The starting design is a 65-residue minibinder that lays its first two helices, and the loop between them, against the UPF0309 protein lmo0025 from Listeria monocytogenes serovar 1/2a.

Target sequence: MGLTFFDKARELTEELEKTQAESIHQAAKLVADSIMNDGIIQAFGSGHSYAAAIEVCGRAGGLIPSKVIMDPAGGYYESIEGVGSLLTHRLQAKPNDIFFLISNSGRNPMGIELAEWIKSQGCKLIVVTALDASQTAASRHSSGKLLYEFADVILDNRSVQGDAALELEGLEGKVCGTSSFSAVLLLQQTIYEAVELMLEKGYTPPVYRSANIDGGYEYNFAIEDKFADRIFHL

Starting design: GRERRIRRFRSFMRLHLEYFRGIKDPGDRRRIADYIYWLMEENKDDPDLREVIEEIRRKLEEAMQ

Predicted structure:
């Protein structure tokens, strides 16, 4: 008896590589263009999707000009129409910023209202979603829109509806979500390609260095200080 | 530090209050208010947070009128 979730992970990795390469390249171009033009990454996901948002922001090996958009309720109010619009009162966008919105269904008002605002600010939007499931979902927003409809690029995490992939005899329903695993693959490859594109253009990518190497902390701090008014929360 | 923790809790609670003030549907407002009260109850025994909880309670009750 093998490691069943590992088998699933290998299958999903192969599927993502086969189906998402062009979308990843497009997303990487948007990120590189943003960073090279003094934009920042801004990422939002609620619930489990918050983990994916932090993978593109503020970590060793990631891009320094970045921040996570924080919902203080952790997604508890995501189905309440109007809450996303109110959250935008605490946000700032410049035209060259690049936004990531992460949501499997894309049906809830909070994400949809954030997307509407992002587009109203003239910004590019990358949506990470379970596209097959999202395209069959009913919107919970009065506009009838779903999150993916606002995207300049869709990164399809290839997760099934309900985000539980495995069956066991005797279990009603399914177990083991895959969307966080898929998102990390999509997002890390996107960042890798964005950095590669910056290097091809002769632009020094503003990548976090490990605090455990000599000079790493000082380097990170100098770059963070340049963007401090945009990437640190009050 | 302790001061940063208090500032973060205050900002956190004030964002919930902003949601309450901005939402018109009575059922949604009740859901938000219930959660704010739950957050206050979960933190009621922390002496560092007492002043923030008193501030938020007063403002929530004013907004409910």

From the binder's first helix, F12 and L15 touch target P72, H16 hydrogen-bonds to target Y77, E18 forms a salt bridge with target R90, and Y19 lies against target Y77, V83 and L86. The binder's loop residue I23 covers target I80, G82, V83 and L86. From its second helix, D28, R31, I32 and Y35 gather around target Y76, Y77 and I80.

All structures and outcomes here are computed, and none is measured. Each trial edits the template, meaning the best design so far, and edits always name binder residues.

## Trial 1: R31Y

R31, in the second helix, touches target Y76 and hydrogen-bonds to its backbone and to target S79. The predicted effect of R31Y on binding is neutral, so the template stays. The tyrosine gives up those bonds but rests against target Y76, Y77 and I80, while binder Y19 reaches target L87. Added nonpolar contact may offset the lost polar interactions.

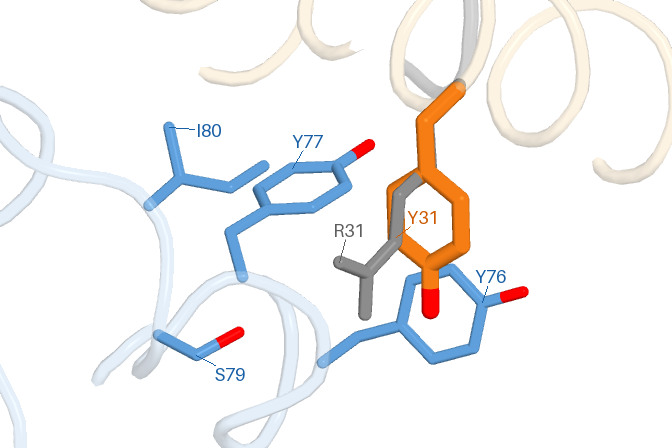
R31Y, with the old side chain in gray, the new one in orange, and target Y76, Y77, S79 and I80 in blue. Each close-up shows one of several predicted models, with close polar atoms joined by dashes; a bond that most other predictions lack is treated as absent in the text.

## Trial 2: S11N+R14Q+Y35H

In the first helix, S11 has no lasting contact with the target and R14 only grazes its R90. Y35, in the second, leans on target Y76 and Y77. With S11N+R14Q+Y35H, the complex is predicted to be more stable, and this variant becomes the template. H35 keeps both tyrosine contacts, while N11 and Q14 have no regular partner on the target. The contacts do not explain the gain, and no single edit can be credited.

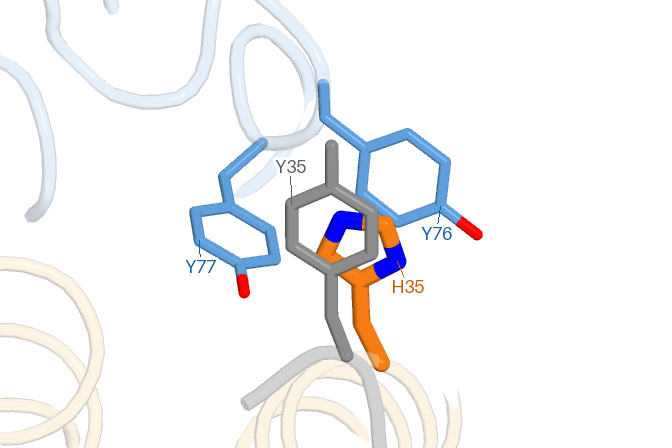
Y35H beside target Y76 and Y77.

## Trial 3: F12M

F12, in the first helix, sits against target P72. Carrying F12M, the binder is expected to bind the target more readily, and the edit joins the template. Methionine touches the same proline. Its flexible chain may fit there more comfortably than a rigid ring, although the contacts alone show no reason for the gain.

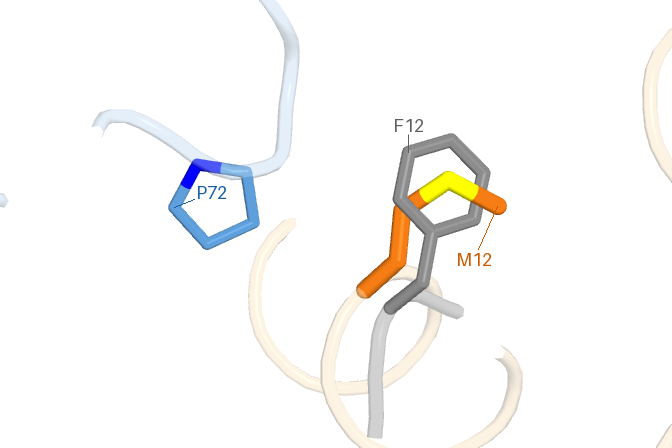
F12M next to target P72.

## Trial 4: M12F+R31K+M40F

M12 touches target P72, and R31 meets target I80 while bonding to target S79 and the Y76 backbone. M40, in the second helix, lies outside the interface. Given M12F+R31K+M40F, the variant is expected to fall short of the template in binding, and it is set aside.

F12 only brushes the proline, and K31 touches target Y76 without either hydrogen bond, though binder H16 and Y19 gain contact with target P72. Undoing the previous gain plausibly contributes, but this trial does not separate the edits.

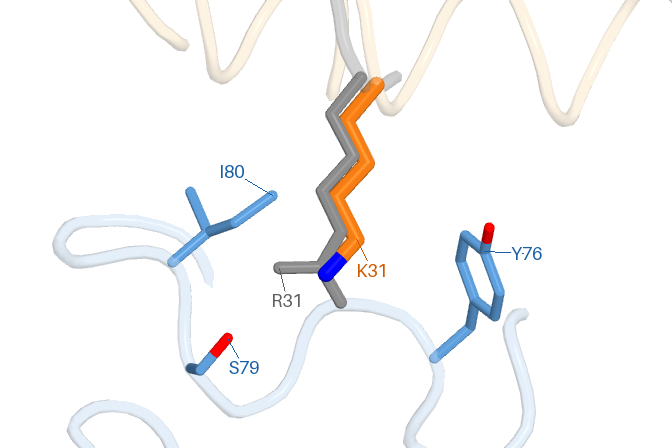
R31K with target Y76, S79 and I80.

## Trial 5: Y19L

Y19, in the first helix, lies against target Y77, V83 and L86 and hydrogen-bonds to target D71. The predicted effect of Y19L on binding is strongly positive, and the edit is carried forward.

Leucine loses the hydrogen bond, keeps the other partners and adds target L87. Its neighbours adjust too: binder L15 also reaches L87, and binder H16 touches target P72 and bonds to its backbone, while M12 leaves that proline. This largely hydrophobic patch probably prefers a wholly nonpolar side chain of moderate size. Burying a hydroxyl strips it of water, a cost that a hydrogen bond does not always repay.

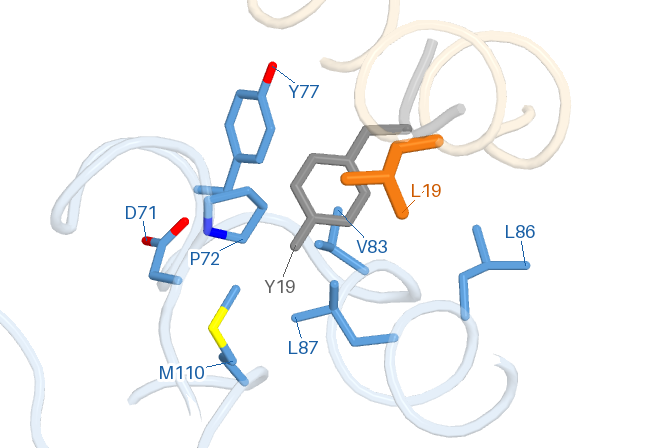
Y19L among target D71, Y77, V83, L86 and L87.

## Trial 6: E18Q+L19M+D28V

E18 pairs with target R90, L19 fills the hydrophobic patch, and D28, in the second helix, touches target I80. If the binder acquires E18Q+L19M+D28V, the modelled complex is far less stable, so the template is kept.

Q18 makes a hydrogen bond in place of the salt bridge, while M19 and V28 retain their predecessors' partners. Elsewhere, binder L15 loses target L87, binder I23 loses target I80, and binder R31 bonds differently to target Y76. Weaker charge pairing and disturbed packing could both matter, but the blame cannot be divided among the edits.

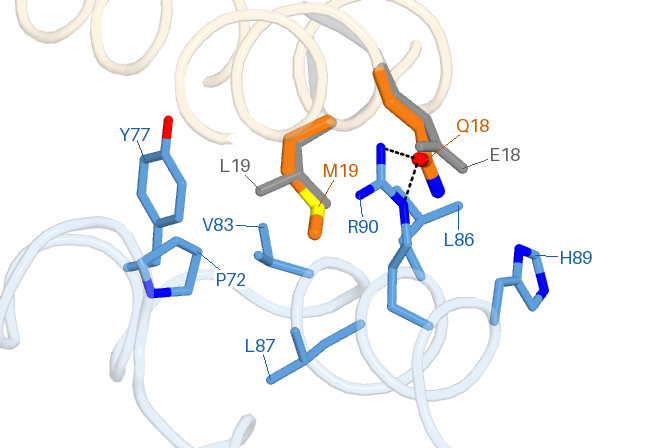
L19M and E18Q with target Y77, V83, L86, L87 and R90.

## Trial 7: H35Q

In the present template, H35 contacts target A73, Y76 and Y77. With H35Q, the binder is predicted to bind as before, and histidine stays. Glutamine reaches the same residues, which suggests that a ring is not required here. Binder H16 loses its bond to the target P72 backbone at no evident cost.

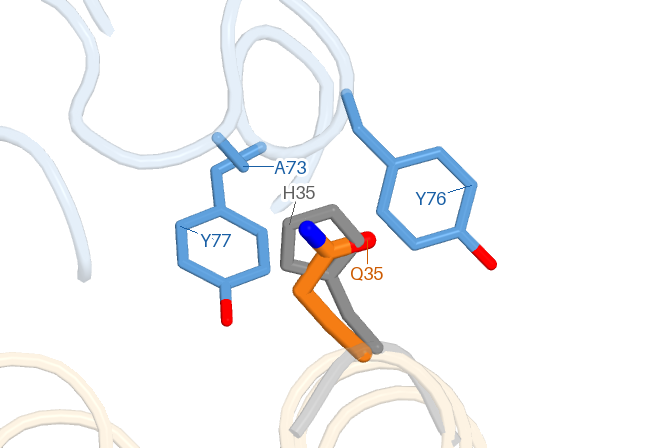
H35Q beside target A73, Y76 and Y77.

## Trial 8: R7M

R7 sits early in the first helix and makes no persistent contact with the target. Given R7M, the variant is expected to equal the template in binding, and it is not adopted. Methionine finds no partner either, the likely reason that removing this charge matters so little.

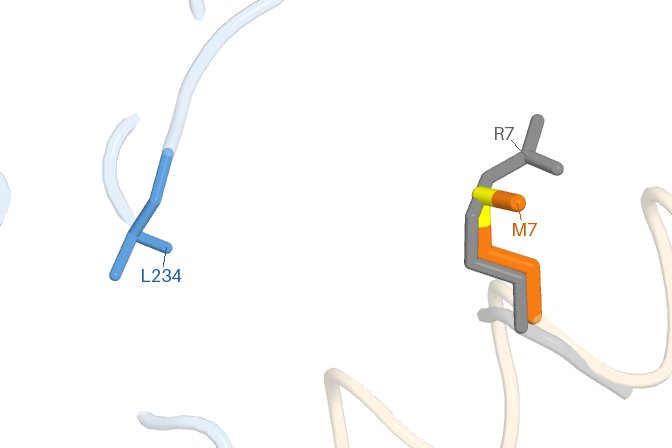
R7M shown with target L234.

## Trial 9: R31W

R31 lies along target Y76 and I80, bonding to target S79 and the Y76 backbone. The computed effect of R31W on binding is negative, so arginine remains. Tryptophan keeps the backbone bond and touches target Y77 and I80, but loses the S79 bond and the packing against Y76. Binder H16 also loses its bond to target P72. Since tyrosine is tolerated without the S79 bond, the larger, rigid indole may simply fit poorly.

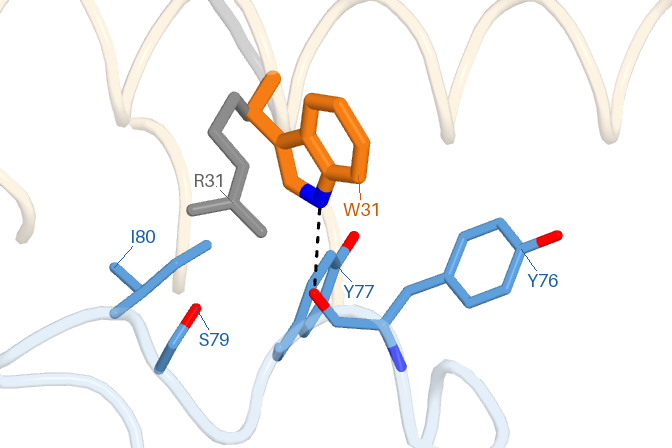
R31W among target Y76, Y77, S79 and I80.

## Trial 10: R8E+R31M+M40F

Neither R8, in the first helix, nor M40 engages the target consistently, whereas R31 meets target Y76, S79 and I80. Assuming the binder acquires R8E+R31M+M40F, the complex is predicted to be as stable as before, and the template stands.

E8 skims target L234, F40 stays outside the interface, and M31 touches target Y76 and I80 without hydrogen bonds. The bond from binder H16 to target P72 is again absent. Nonpolar contact may be enough at position 31, although the edits could mask one another.

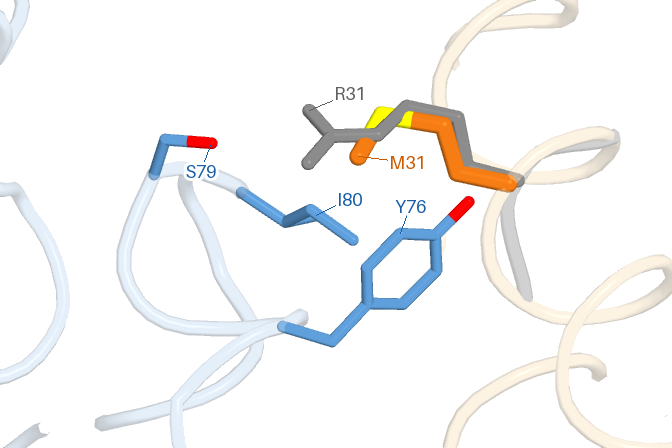
R31M with target Y76, S79 and I80.

## Trial 11: L15E

L15, in the first helix, nestles among target P72, L87 and R90. Bearing L15E, the binder is expected to bind less readily, and leucine is retained. Glutamate still touches P72 and R90, but it loses L87 and forms no salt bridge with the arginine. The likely penalty comes from placing a charge at the edge of a hydrophobic patch: an opposite charge nearby does not guarantee a useful pair.

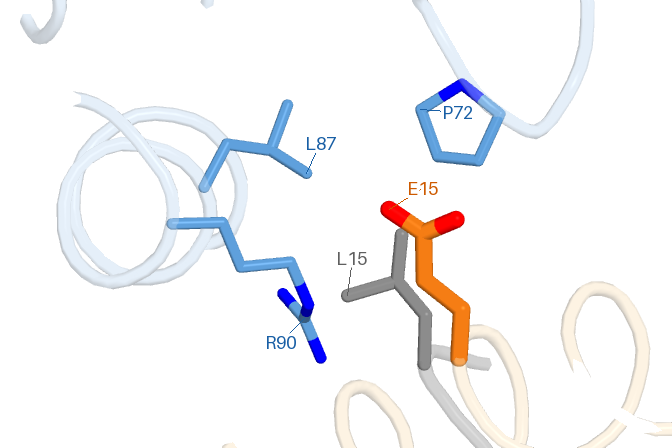
L15E among target P72, L87 and R90.

## Trial 12: R31K

This edit on its own replaces the arginine that touches target Y76 and I80 and bonds to target S79 and the Y76 backbone. Given R31K, the variant is expected to match the template, which is unchanged. Lysine keeps the packing but neither bond, and binder H16 loses its bond to target P72. Arginine's hydrogen bonds therefore seem dispensable, and the loss in trial 4 is unlikely to stem from lysine alone.

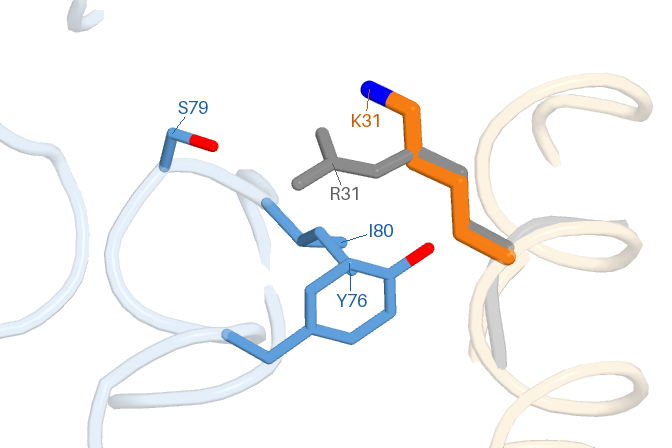
R31K beside target Y76, S79 and I80.

## Trial 13: L19I

L19 contacts target Y77, V83, L86 and L87. The predicted effect of L19I on binding is neutral, and the template keeps leucine. Isoleucine reaches only Y77 and V83, while binder L15 loses target L87 and binder I23 loses target I80. Binder E18, however, gains a hydrogen bond to target H89. That bond may compensate, or keeping the patch covered by a similar nonpolar group may be what counts.

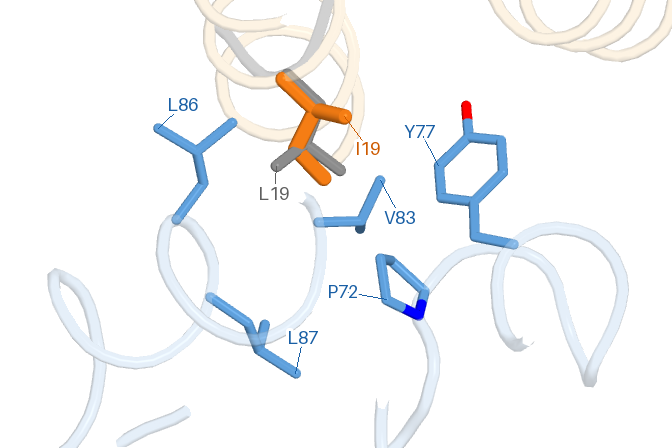
L19I with target P72, Y77, V83, L86 and L87.

## Trial 14: R7L

R7, in the first helix, has no settled partner on the target. With R7L, the modelled complex is about as stable as before, so the edit is not kept. Leucine likewise stays out of the interface, and binder H16 loses its bond to target P72. As with methionine, a hydrophobic side chain here seems to have nothing to grip.

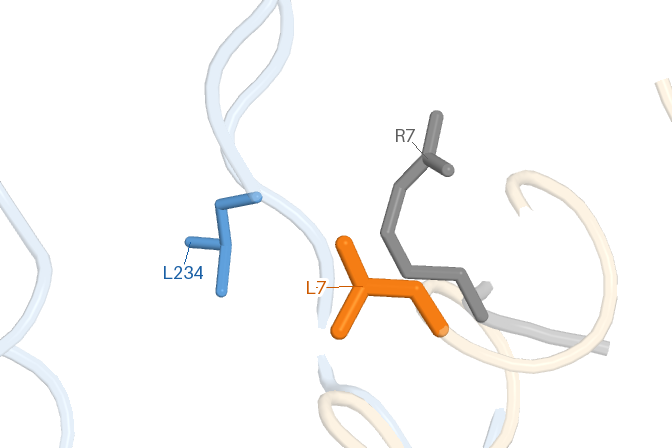
R7L shown with target L234.

## Trial 15: D28I

D28, in the second helix, rests against target I80. Carrying D28I, the binder is predicted to bind far less readily, and aspartate stays.

Isoleucine still touches I80, but binder I23 loses target I80 and V83, and binder R31 loses its bond to the target Y76 backbone. Binder L15 picks up target L234. A side chain branched close to the backbone may displace the neighbouring loop, or aspartate may help hold this part of the binder in shape. Either idea would also fit the similarly branched valine of trial 6.

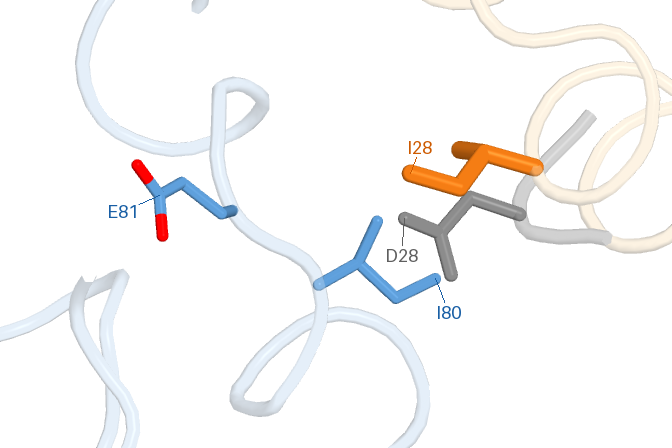
D28I next to target I80 and E81.

## Trial 16: L19W

L19 occupies the patch formed by target Y77, V83, L86 and L87. Given L19W, the variant is expected to fall far short of the template in binding, and it is discarded.

Tryptophan spreads onto target P72 and A73 and bonds to the target V83 backbone, while binder N11 and M12 gain contact with target R90 and P72, respectively. Yet neither W19 nor L15 reaches target L87, and binder H16 loses its bonds to both target P72 and Y77. The indole probably crowds the centre of the interface, at a cost its new contacts cannot cover.

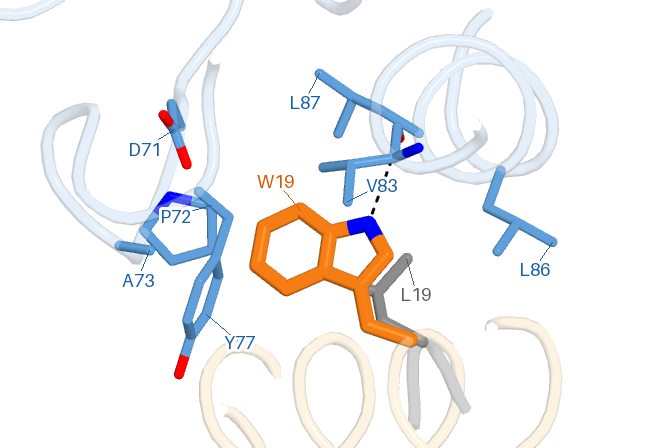
L19W among target P72, A73, Y77, V83, L86 and L87.

## Trial 17: L19F+R31K+H35Q

L19 sits in the hydrophobic patch, R31 meets target Y76, S79 and I80, and H35 touches target A73, Y76 and Y77. The computed effect of L19F+R31K+H35Q on binding is neutral, leaving the template in place.

F19 keeps leucine's partners and adds target P72, while K31 and Q35 preserve the packing at their positions. The arginine's hydrogen bonds go, as do binder L15's contact with target L87 and binder H16's bond to P72. Because R31K and H35Q are each neutral alone, phenylalanine appears tolerated. This suggests that the original tyrosine's drawback is its hydroxyl more than its ring.

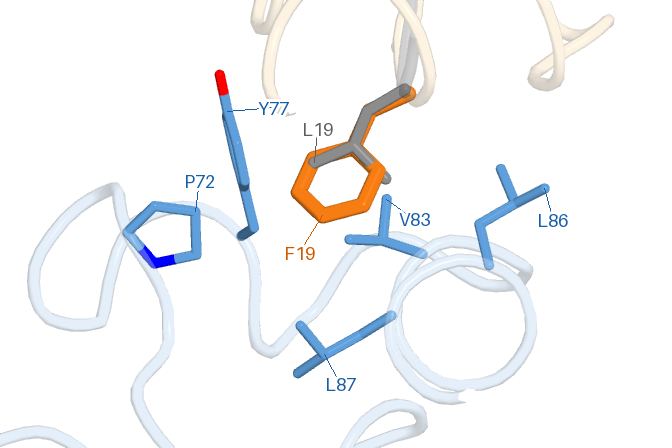
L19F with target P72, Y77, V83, L86 and L87.

## The best design and what the target wants

The best design comes from trial 5. It carries S11N+F12M+R14Q+Y19L+Y35H and is predicted to bind far better than the starting design, with a confidently modelled interface.

Final design: GRERRIRRFRNMMQLHLELFRGIKDPGDRRRIADHIYWLMEENKDDPDLREVIEEIRRKLEEAMQ

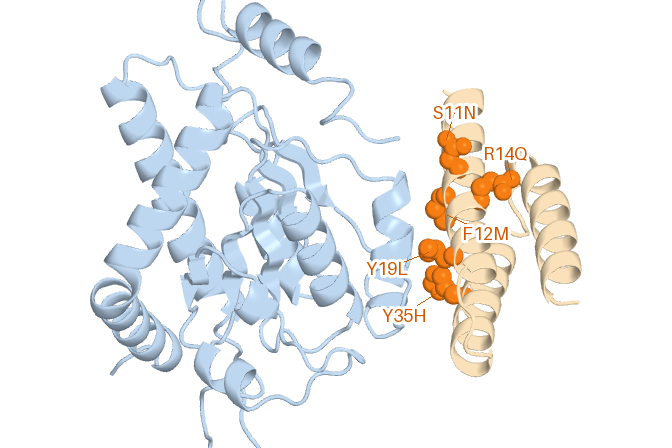
The final complex, with the target in pale blue, the binder in pale orange, and side chains that differ from the start as orange spheres.

The predictions favor a nonpolar side chain of moderate size at binder position 19, facing target Y77, V83, L86 and L87. Leucine serves well, and isoleucine and apparently phenylalanine do about equally. Beside it, they favor leucine over glutamate at position 15. Methionine is preferred to phenylalanine at position 12, although it no longer contacts the target in the final design.

The binder's H16 against target Y77, E18 paired with target R90, and I23 and I32 around target I80 also carry the modelled interface, though none is edited alone. In the second helix, the predictions favor the small, charged aspartate at position 28. Positions facing target Y76 are more permissive: 31 accepts arginine, lysine, tyrosine and probably methionine, and 35 accepts histidine or glutamine.

The choices to avoid, by these predictions, are tryptophan at binder position 19 or 31, tyrosine at 19, a negative charge at 15, and isoleucine, perhaps also valine, at 28.